# Shaping a nanobody for a HigA antitoxin

A helix-borne phenylalanine, with a tryptophan as its next neighbour, marks the aromatic patch at the heart of this site. It belongs to a HigA family addiction module antitoxin from the Terrabacteria group, possibly represented here by just one domain. Our binder is a 113-residue nanobody. All structures and binding effects below are computed, and none has been tested experimentally.

Target: MHIAYRLAKEIHIPQSRISDILSGERGITADTAMRFAMYFGTTPQFWLNIQNQYDLDMLKVSGKIVNMSDIRPYNLMQG

Starting design: DVQLQASGGGSVQAGGSLRLSCVASQNISSALFMGWYRQVPGSQRERVALIGYGNTDYAGSVEGRFTISRDNAKNSIYLQMNNLKPEDSAVYYCRAISGYDYWGQGTQVTVSS

Co-folded model of the target and the binder:
Amino acid sequence: MHIAYRLAKEIHIPQSRISDILSGERGITADTAMRFAMYFGTTPQFWLNIQNQYDLDMLKVSGKIVNMSDIRPYNLMQG
Amino acid sequence: DVQLQASGGGSVQAGGSLRLSCVASQNISSALFMGWYRQVPGSQRERVALIGYGNTDYAGSVEGRFTISRDNAKNSIYLQMNNLKPEDSAVYYCRAISGYDYWGQGTQVTVSS
């Protein structure tokens, strides 16, 4: 039995959603991260961190960082 | 069918170090995650350390002392165990989720005071 089918039955979300998450077509929400954590015995942060890294990587690949190049760091000590 | 072979267990005194290895029989670079679990007699297997897509997850009791790593070229993961304590004594099992749920045969770790 494929893991996506078994996972769908055990954590009560549609198999198509799991397949989309595993393929990168759909993000991992906090609800899904909690369900994955309960089933696999991880923290929910493990799954959310994977999502965060994916989002940052996609931002870099998209080229949108060029539009941010004029942002200057906040400096609290020079008031 | 993927086979996982765990090794590197042994006996050490408290405060010592061990390094566990788990070698997969097939390419596991696409695994959802891999990791280490441990079991003492009479208890369920418990999570120790997991790795997936460059992210790690540690049980609170081992954080700061254990480090999981992966070498995709060797189809292997490792568990570096430092500052070992008697309560770390267990059989350590390697796990991989890659289409299916795979478990290795385990390797015994014994930490004496």

Numbering runs sequentially along each chain rather than by an antibody scheme. Residues are the binder's unless assigned to the target.

At the start, Leu32 and Phe33 in CDR1 cover the target's Leu22, Phe40, Phe46 and Trp47. CDR2 follows the target's surface from Thr42 to Ile50, while CDR3 reaches its Phe40 and N-terminus. Each round is compared with the working design, the best so far.

## Round 1

Problem: Does Leu32Phe/Phe33Leu/Leu50Phe damage binding?

Solution: It doesn't; predicted binding is stable, and the working design stays. In CDR1, Phe32 adds the target's Phe36 to its partners, and Leu33 keeps those of the old ring. In CDR2, Phe50 extends to target Phe40. This greasy patch seems to accept a reshuffling of large hydrophobic side chains without rewarding it.

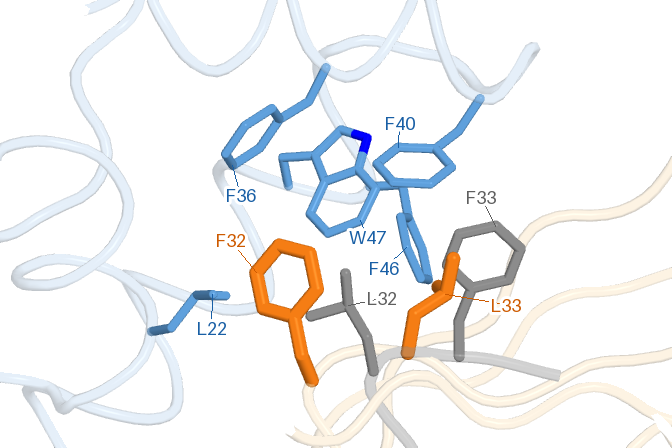
Leu32Phe and Phe33Leu beside target Leu22, Phe36, Phe40, Phe46 and Trp47, with old side chains gray, new ones orange and target residues blue. These views use one predicted model apiece and draw its polar contacts as dashes; the discussion ignores those that don't recur across predictions.

## Round 2

Problem: How does Asn55His/Gly99Thr affect recognition of the target?

Solution: Modelled recognition looks essentially the same, so neither is kept. His55 in CDR2 retains target Asn49 and Ile50 and reaches far enough to hydrogen-bond with target Gln53. Thr99 in CDR3 preserves the backbone hydrogen bond to target Ile3 and meets target His2. Extra contacts need not bring a gain.

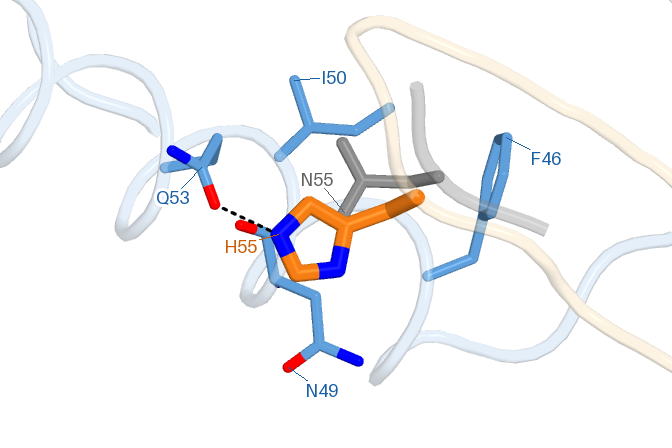
Asn55His with target Phe46, Asn49, Ile50 and Gln53.

## Round 3

Problem: Should Ile97Val/Tyr100Glu, both in CDR3, be avoided?

Solution: Not necessarily; the prediction is neutral, and nothing changes hands. The shorter Val97 still rests on target Phe40, while Glu100 lies against target His2 instead of Met1. Exchanging a ring for an acid so painlessly suggests that Tyr100 contributes little.

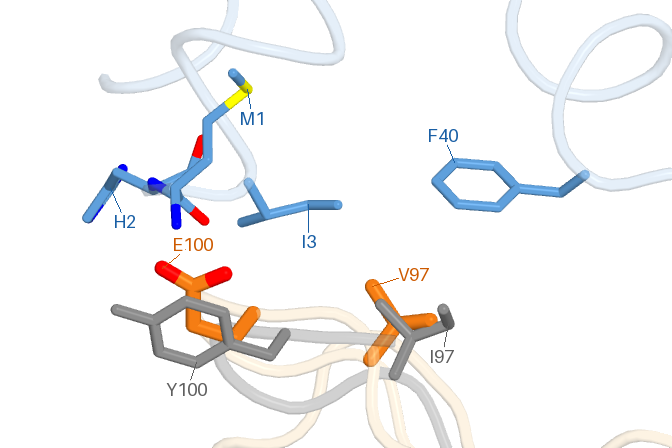
Tyr100Glu and Ile97Val with target Met1, His2, Ile3 and Phe40.

## Round 4

Problem: Rate Ile51Tyr/Gly99Leu as positive, negative or null for affinity.

Solution: Null, by the prediction, and the pair is dropped. Ile51 in CDR2 only grazes target Phe46, and Gly99 binds target Ile3 through its backbone. The variant cannot be placed reliably, so contacts offer no explanation.

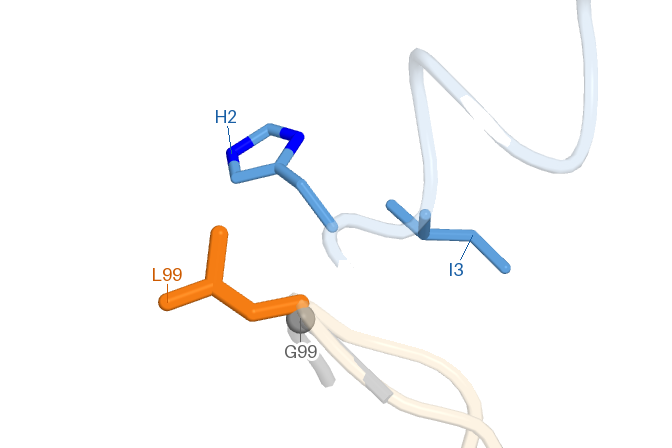
Gly99Leu with target His2 and Ile3.

## Round 5

Problem: Would a Leu32Phe/Phe33Ser variant lose grip on the target?

Solution: Yes, its grip is expected to loosen, and it is discarded. Its placement is uncertain, but a small polar serine could hardly cover the target's Phe40, Phe46 and Trp47 as Phe33 does. Since Phe32 is tolerated in round 1, albeit in different company, Ser33 is the likelier cause.

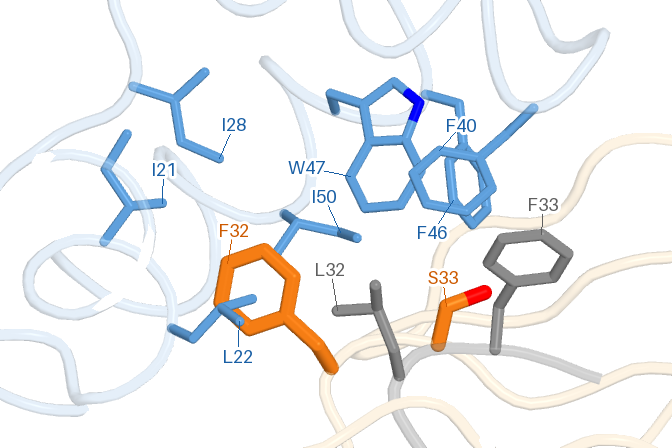
Leu32Phe and Phe33Ser with target Ile21, Leu22, Ile28, Phe40, Phe46, Trp47 and Ile50.

## Round 6

Problem: Assess whether Tyr53Trp/Asp57Tyr, in CDR2, harms binding.

Solution: It does; predicted binding suffers, and we keep the working design. Tyr53 leans on target Ile50, and Asp57 hydrogen-bonds to both backbone and side chain of target Thr43. No dependable structure emerges, though a bulky tyrosine probably cannot mimic that compact carboxylate. Trp53 may share the blame.

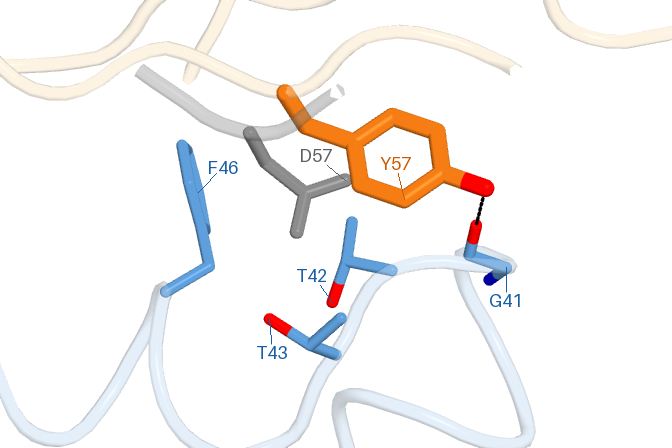
Asp57Tyr with target Gly41, Thr42, Thr43 and Phe46.

## Round 7

Problem: What does Arg95Tyr/Tyr100Leu, in CDR3, do to recognition?

Solution: Computed recognition is about the same, so the pair is left behind. Tyr95 settles against target Phe40, which the arginine only brushes, and Leu100 shifts from target Met1 to His2. Asp101 gains a salt bridge with target Arg6, but Gly99 loses its backbone bond. These changes may cancel out.

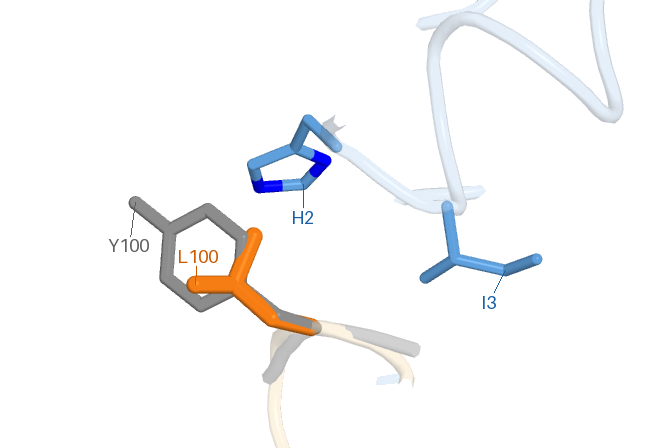
Tyr100Leu with target His2 and Ile3, the old binder overlaid on the new pose.

## Round 8

Problem: Is Asn55Tyr/Asp57Ile, in CDR2, something to avoid?

Solution: Yes, predicted binding drops, and it is not adopted. The new arrangement is unresolved. Tyrosine is much larger than the asparagine lying on target Asn49 and Ile50, and isoleucine's side chain cannot hydrogen-bond to target Thr43. As in round 6, losing Asp57 is a plausible but unisolated cause.

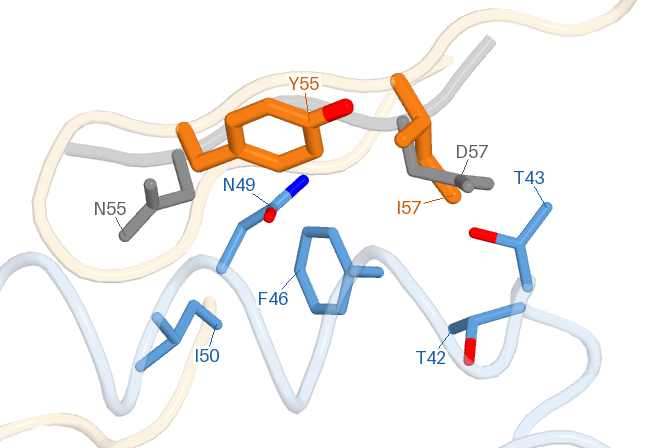
Asn55Tyr and Asp57Ile with target Thr42, Thr43, Phe46, Asn49 and Ile50.

## Round 9

Problem: Is Asn55His/Ile97Leu/Gly99Thr positive, negative or null for affinity?

Solution: Positive, according to the prediction, and all three enter the working design. His55 trades target Ile50 for Gln53, and Thr99 gives up the backbone bond to target Ile3. Leu97 now bridges target Ile3 and Phe40, perhaps because leucine branches farther out than isoleucine. It is the only difference from round 2, so it tips the balance in this setting.

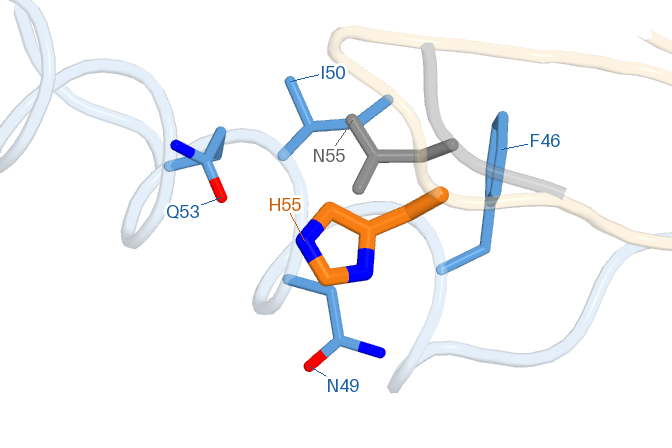
Asn55His with target Phe46, Asn49, Ile50 and Gln53.

## Round 10

Problem: If Ser30Asn/Tyr100Gly were made, would the binder lose grip?

Solution: No, its modelled grip tightens, and both are carried forward. Ser30 in CDR1 and Tyr100 barely engage the target, and their replacements engage it no more. Thr99 gains target Ser23, while Leu32 and His55 lose some packing. Glycine may let CDR3 settle better, but the contacts do not clearly explain the gain.

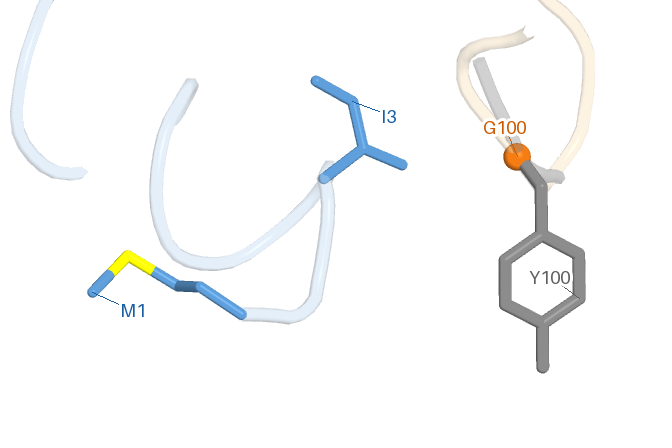
Tyr100Gly with target Met1 and Ile3.

## Round 11

Problem: Does Leu32Ile/Tyr53Leu/Ser98Glu damage binding?

Solution: It does; computed binding weakens, and the set is rejected. Ile32 reaches target Leu22 as well as Trp47, while Leu53 keeps target Gln53 and Tyr54 but releases Ile50. Glu98 in CDR3 finds no charged partner, and its neighbours Leu97 and Thr99 let go of target Leu22 and Ser23. A disturbed CDR3 is one possible reason.

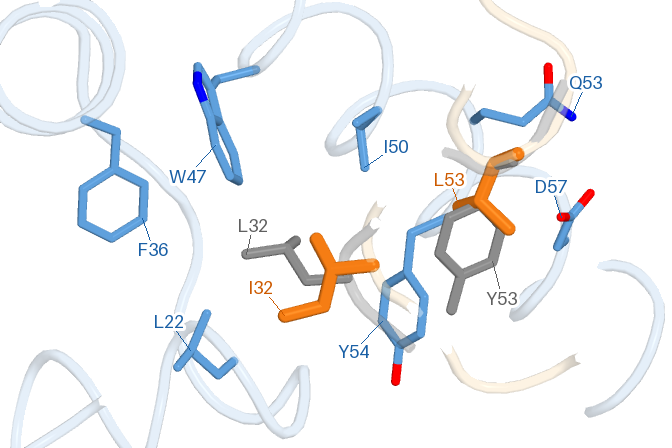
Tyr53Leu and Leu32Ile with target Leu22, Phe36, Trp47, Ile50, Gln53, Tyr54 and Asp57.

## Round 12

Problem: How does Leu50Trp/Gly52Phe/Thr56Met, all in CDR2, affect recognition?

Solution: Predicted recognition suffers badly, and the working design stands. Leu50 sits on target Phe46, which Gly52 and Thr56 skim. With no trustworthy pose, we can only infer that enlarging all three crowds that ring or distorts the loop.

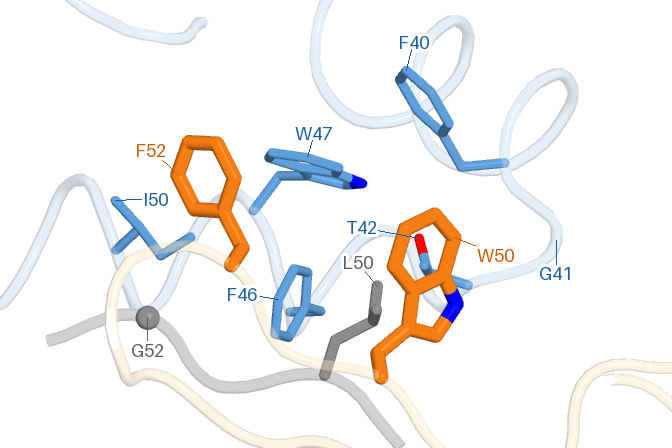
Leu50Trp and Gly52Phe with target Phe40, Gly41, Thr42, Phe46, Trp47 and Ile50.

## Round 13

Problem: Should His55Asn/Thr99Gly be avoided?

Solution: Yes, predicted binding falls sharply, so His55 and Thr99 remain. Asn55 actually gains a hydrogen bond to the backbone of target Asn49, but Gly99 loses target Ser23 and Leu97 slips off target Leu22. The histidine and threonine, neutral together in round 2, now matter as a pair, perhaps by supporting the remodelled CDR3's fit.

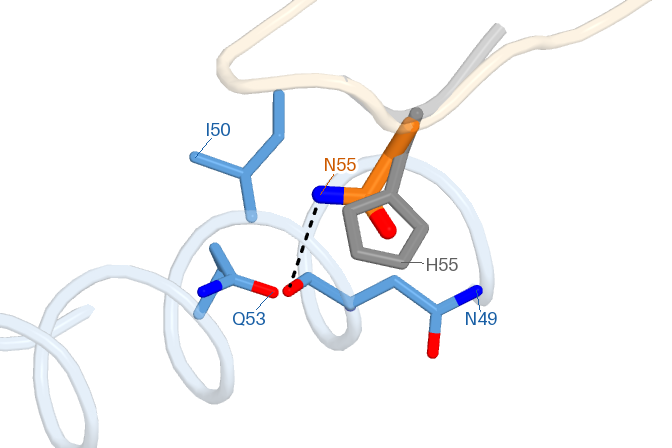
His55Asn with target Asn49, Ile50 and Gln53.

## Round 14

Problem: How would you rate Met34Thr/Tyr53Leu for affinity?

Solution: The prediction is positive, and both join the working design. Position 34 in CDR1 makes no lasting target contact either way. Leu53 again rests on target Gln53 and Tyr54, while Leu32 regains target Leu22 and His55 regains target Gln53. Leu53 also appears in the weaker round 11 variant, so any benefit depends on context, and Thr34 may act indirectly.

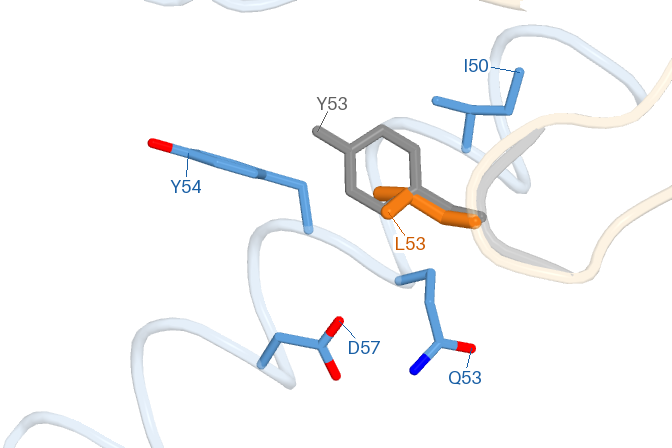
Tyr53Leu with target Ile50, Gln53, Tyr54 and Asp57.

## Round 15

Problem: Would Leu53Asp/Asp57Gln, in CDR2, cost the binder its grip?

Solution: Yes, the computed grip loosens greatly, and neither is retained. Asp53 abandons target Tyr54 and brings a negative charge near the target's own Asp57. The binder's Gln57 keeps the bond to the backbone of target Thr43 but loses the one to its side chain, and His55 loses its bond to target Gln53. Repulsion and lost hydrogen bonds probably both contribute.

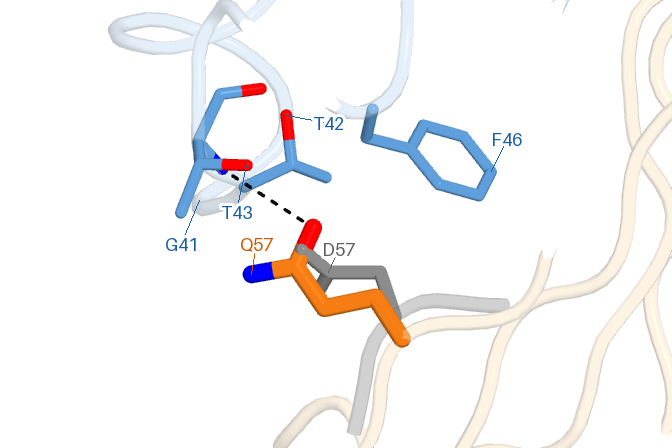
Asp57Gln with target Gly41, Thr42, Thr43 and Phe46.

## Round 16

Problem: Assess whether Thr56Ala/Leu97Phe harms binding.

Solution: It does; modelled binding declines, and the pair is set aside. Ala56, like threonine, only brushes target Phe46. Leu97 spans target Ile3, Leu22 and Phe40, whereas Phe97 misses Leu22. A flat, rigid ring may fit this hydrophobic corner less well.

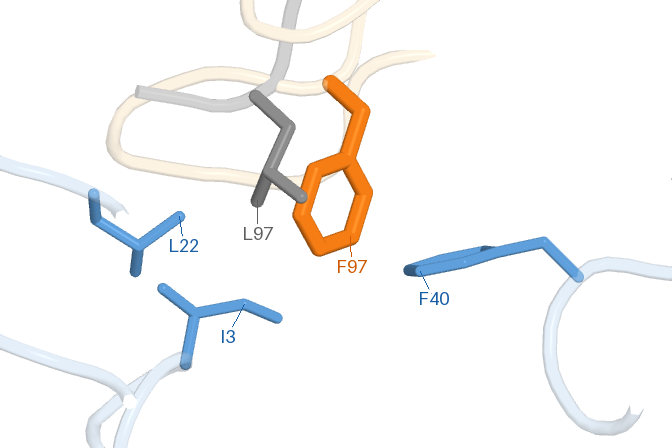
Leu97Phe with target Ile3, Leu22 and Phe40.

## Round 17

Problem: What effect does Thr56Phe/Gly100Gln have on recognition?

Solution: Predicted recognition is far poorer, and the working design is unchanged. Phe56 in CDR2 and Gln100 in CDR3 remain at the fringe, while Leu32 loses target Leu22. These modest shifts do not explain so large a drop; altered loop shapes are a possibility.

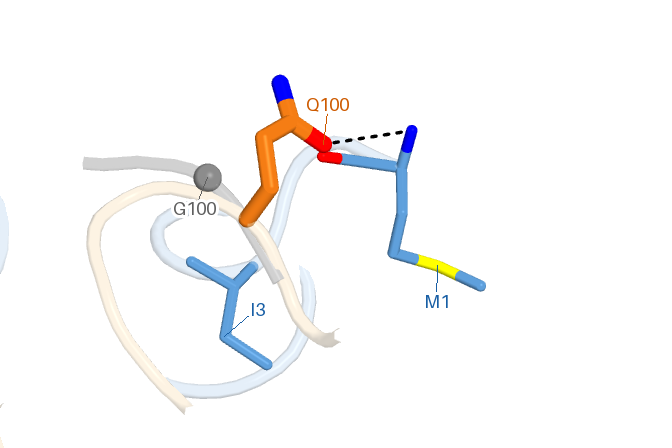
Gly100Gln with target Met1 and Ile3.

## Round 18

Problem: Should we steer clear of Leu97Phe/Gly100Tyr, in CDR3?

Solution: Yes, expected binding drops, so neither is taken up. Tyr100 lies on target Met1 and His2, and Phe97 reaches target Leu7 but again misses Leu22. This echoes round 16, although restoring tyrosine also undoes part of round 10.

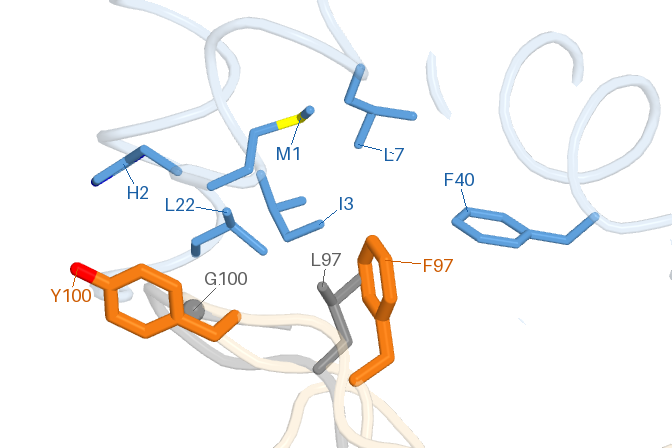
Leu97Phe and Gly100Tyr with target Met1, His2, Ile3, Leu7, Leu22 and Phe40.

## What this target wants

The best design comes from round 14 and carries Ser30Asn/Met34Thr/Tyr53Leu/Asn55His/Ile97Leu/Gly99Thr/Tyr100Gly. It is predicted to bind far better than the start, with moderate confidence in the interface.

Final design: DVQLQASGGGSVQAGGSLRLSCVASQNISNALFTGWYRQVPGSQRERVALIGLGHTDYAGSVEGRFTISRDNAKNSIYLQMNNLKPEDSAVYYCRALSTGDYWGQGTQVTVSS

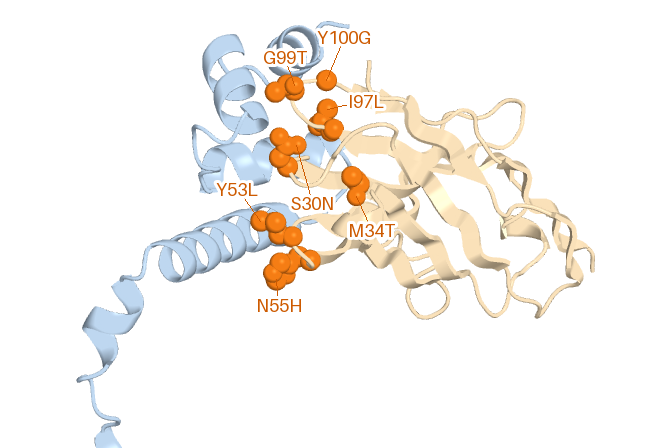
The final complex, with the target pale blue, the binder pale orange and side chains that differ from the start as orange spheres.

The predictions favor large hydrophobic side chains at 32, 33 and 50 over the target's Leu22, Phe40, Phe46 and Trp47, and leucine at 97 spanning its Ile3, Leu22 and Phe40. In CDR2, they favor Leu53 against target Tyr54, His55 beside target Gln53, and Asp57 hydrogen-bonded to target Thr43. In CDR3, they favor Thr99 against target Ser23, followed by glycine. The unchanged Arg47 and Asp101 add polar links to the target's Gly41 backbone and Arg6.

Because replacements come in groups, the warnings are inferences. The predictions argue against a small polar residue at 33, an acid at 53, a ring at 97, replacing Asp57, and piling bulk into CDR2 around target Phe46.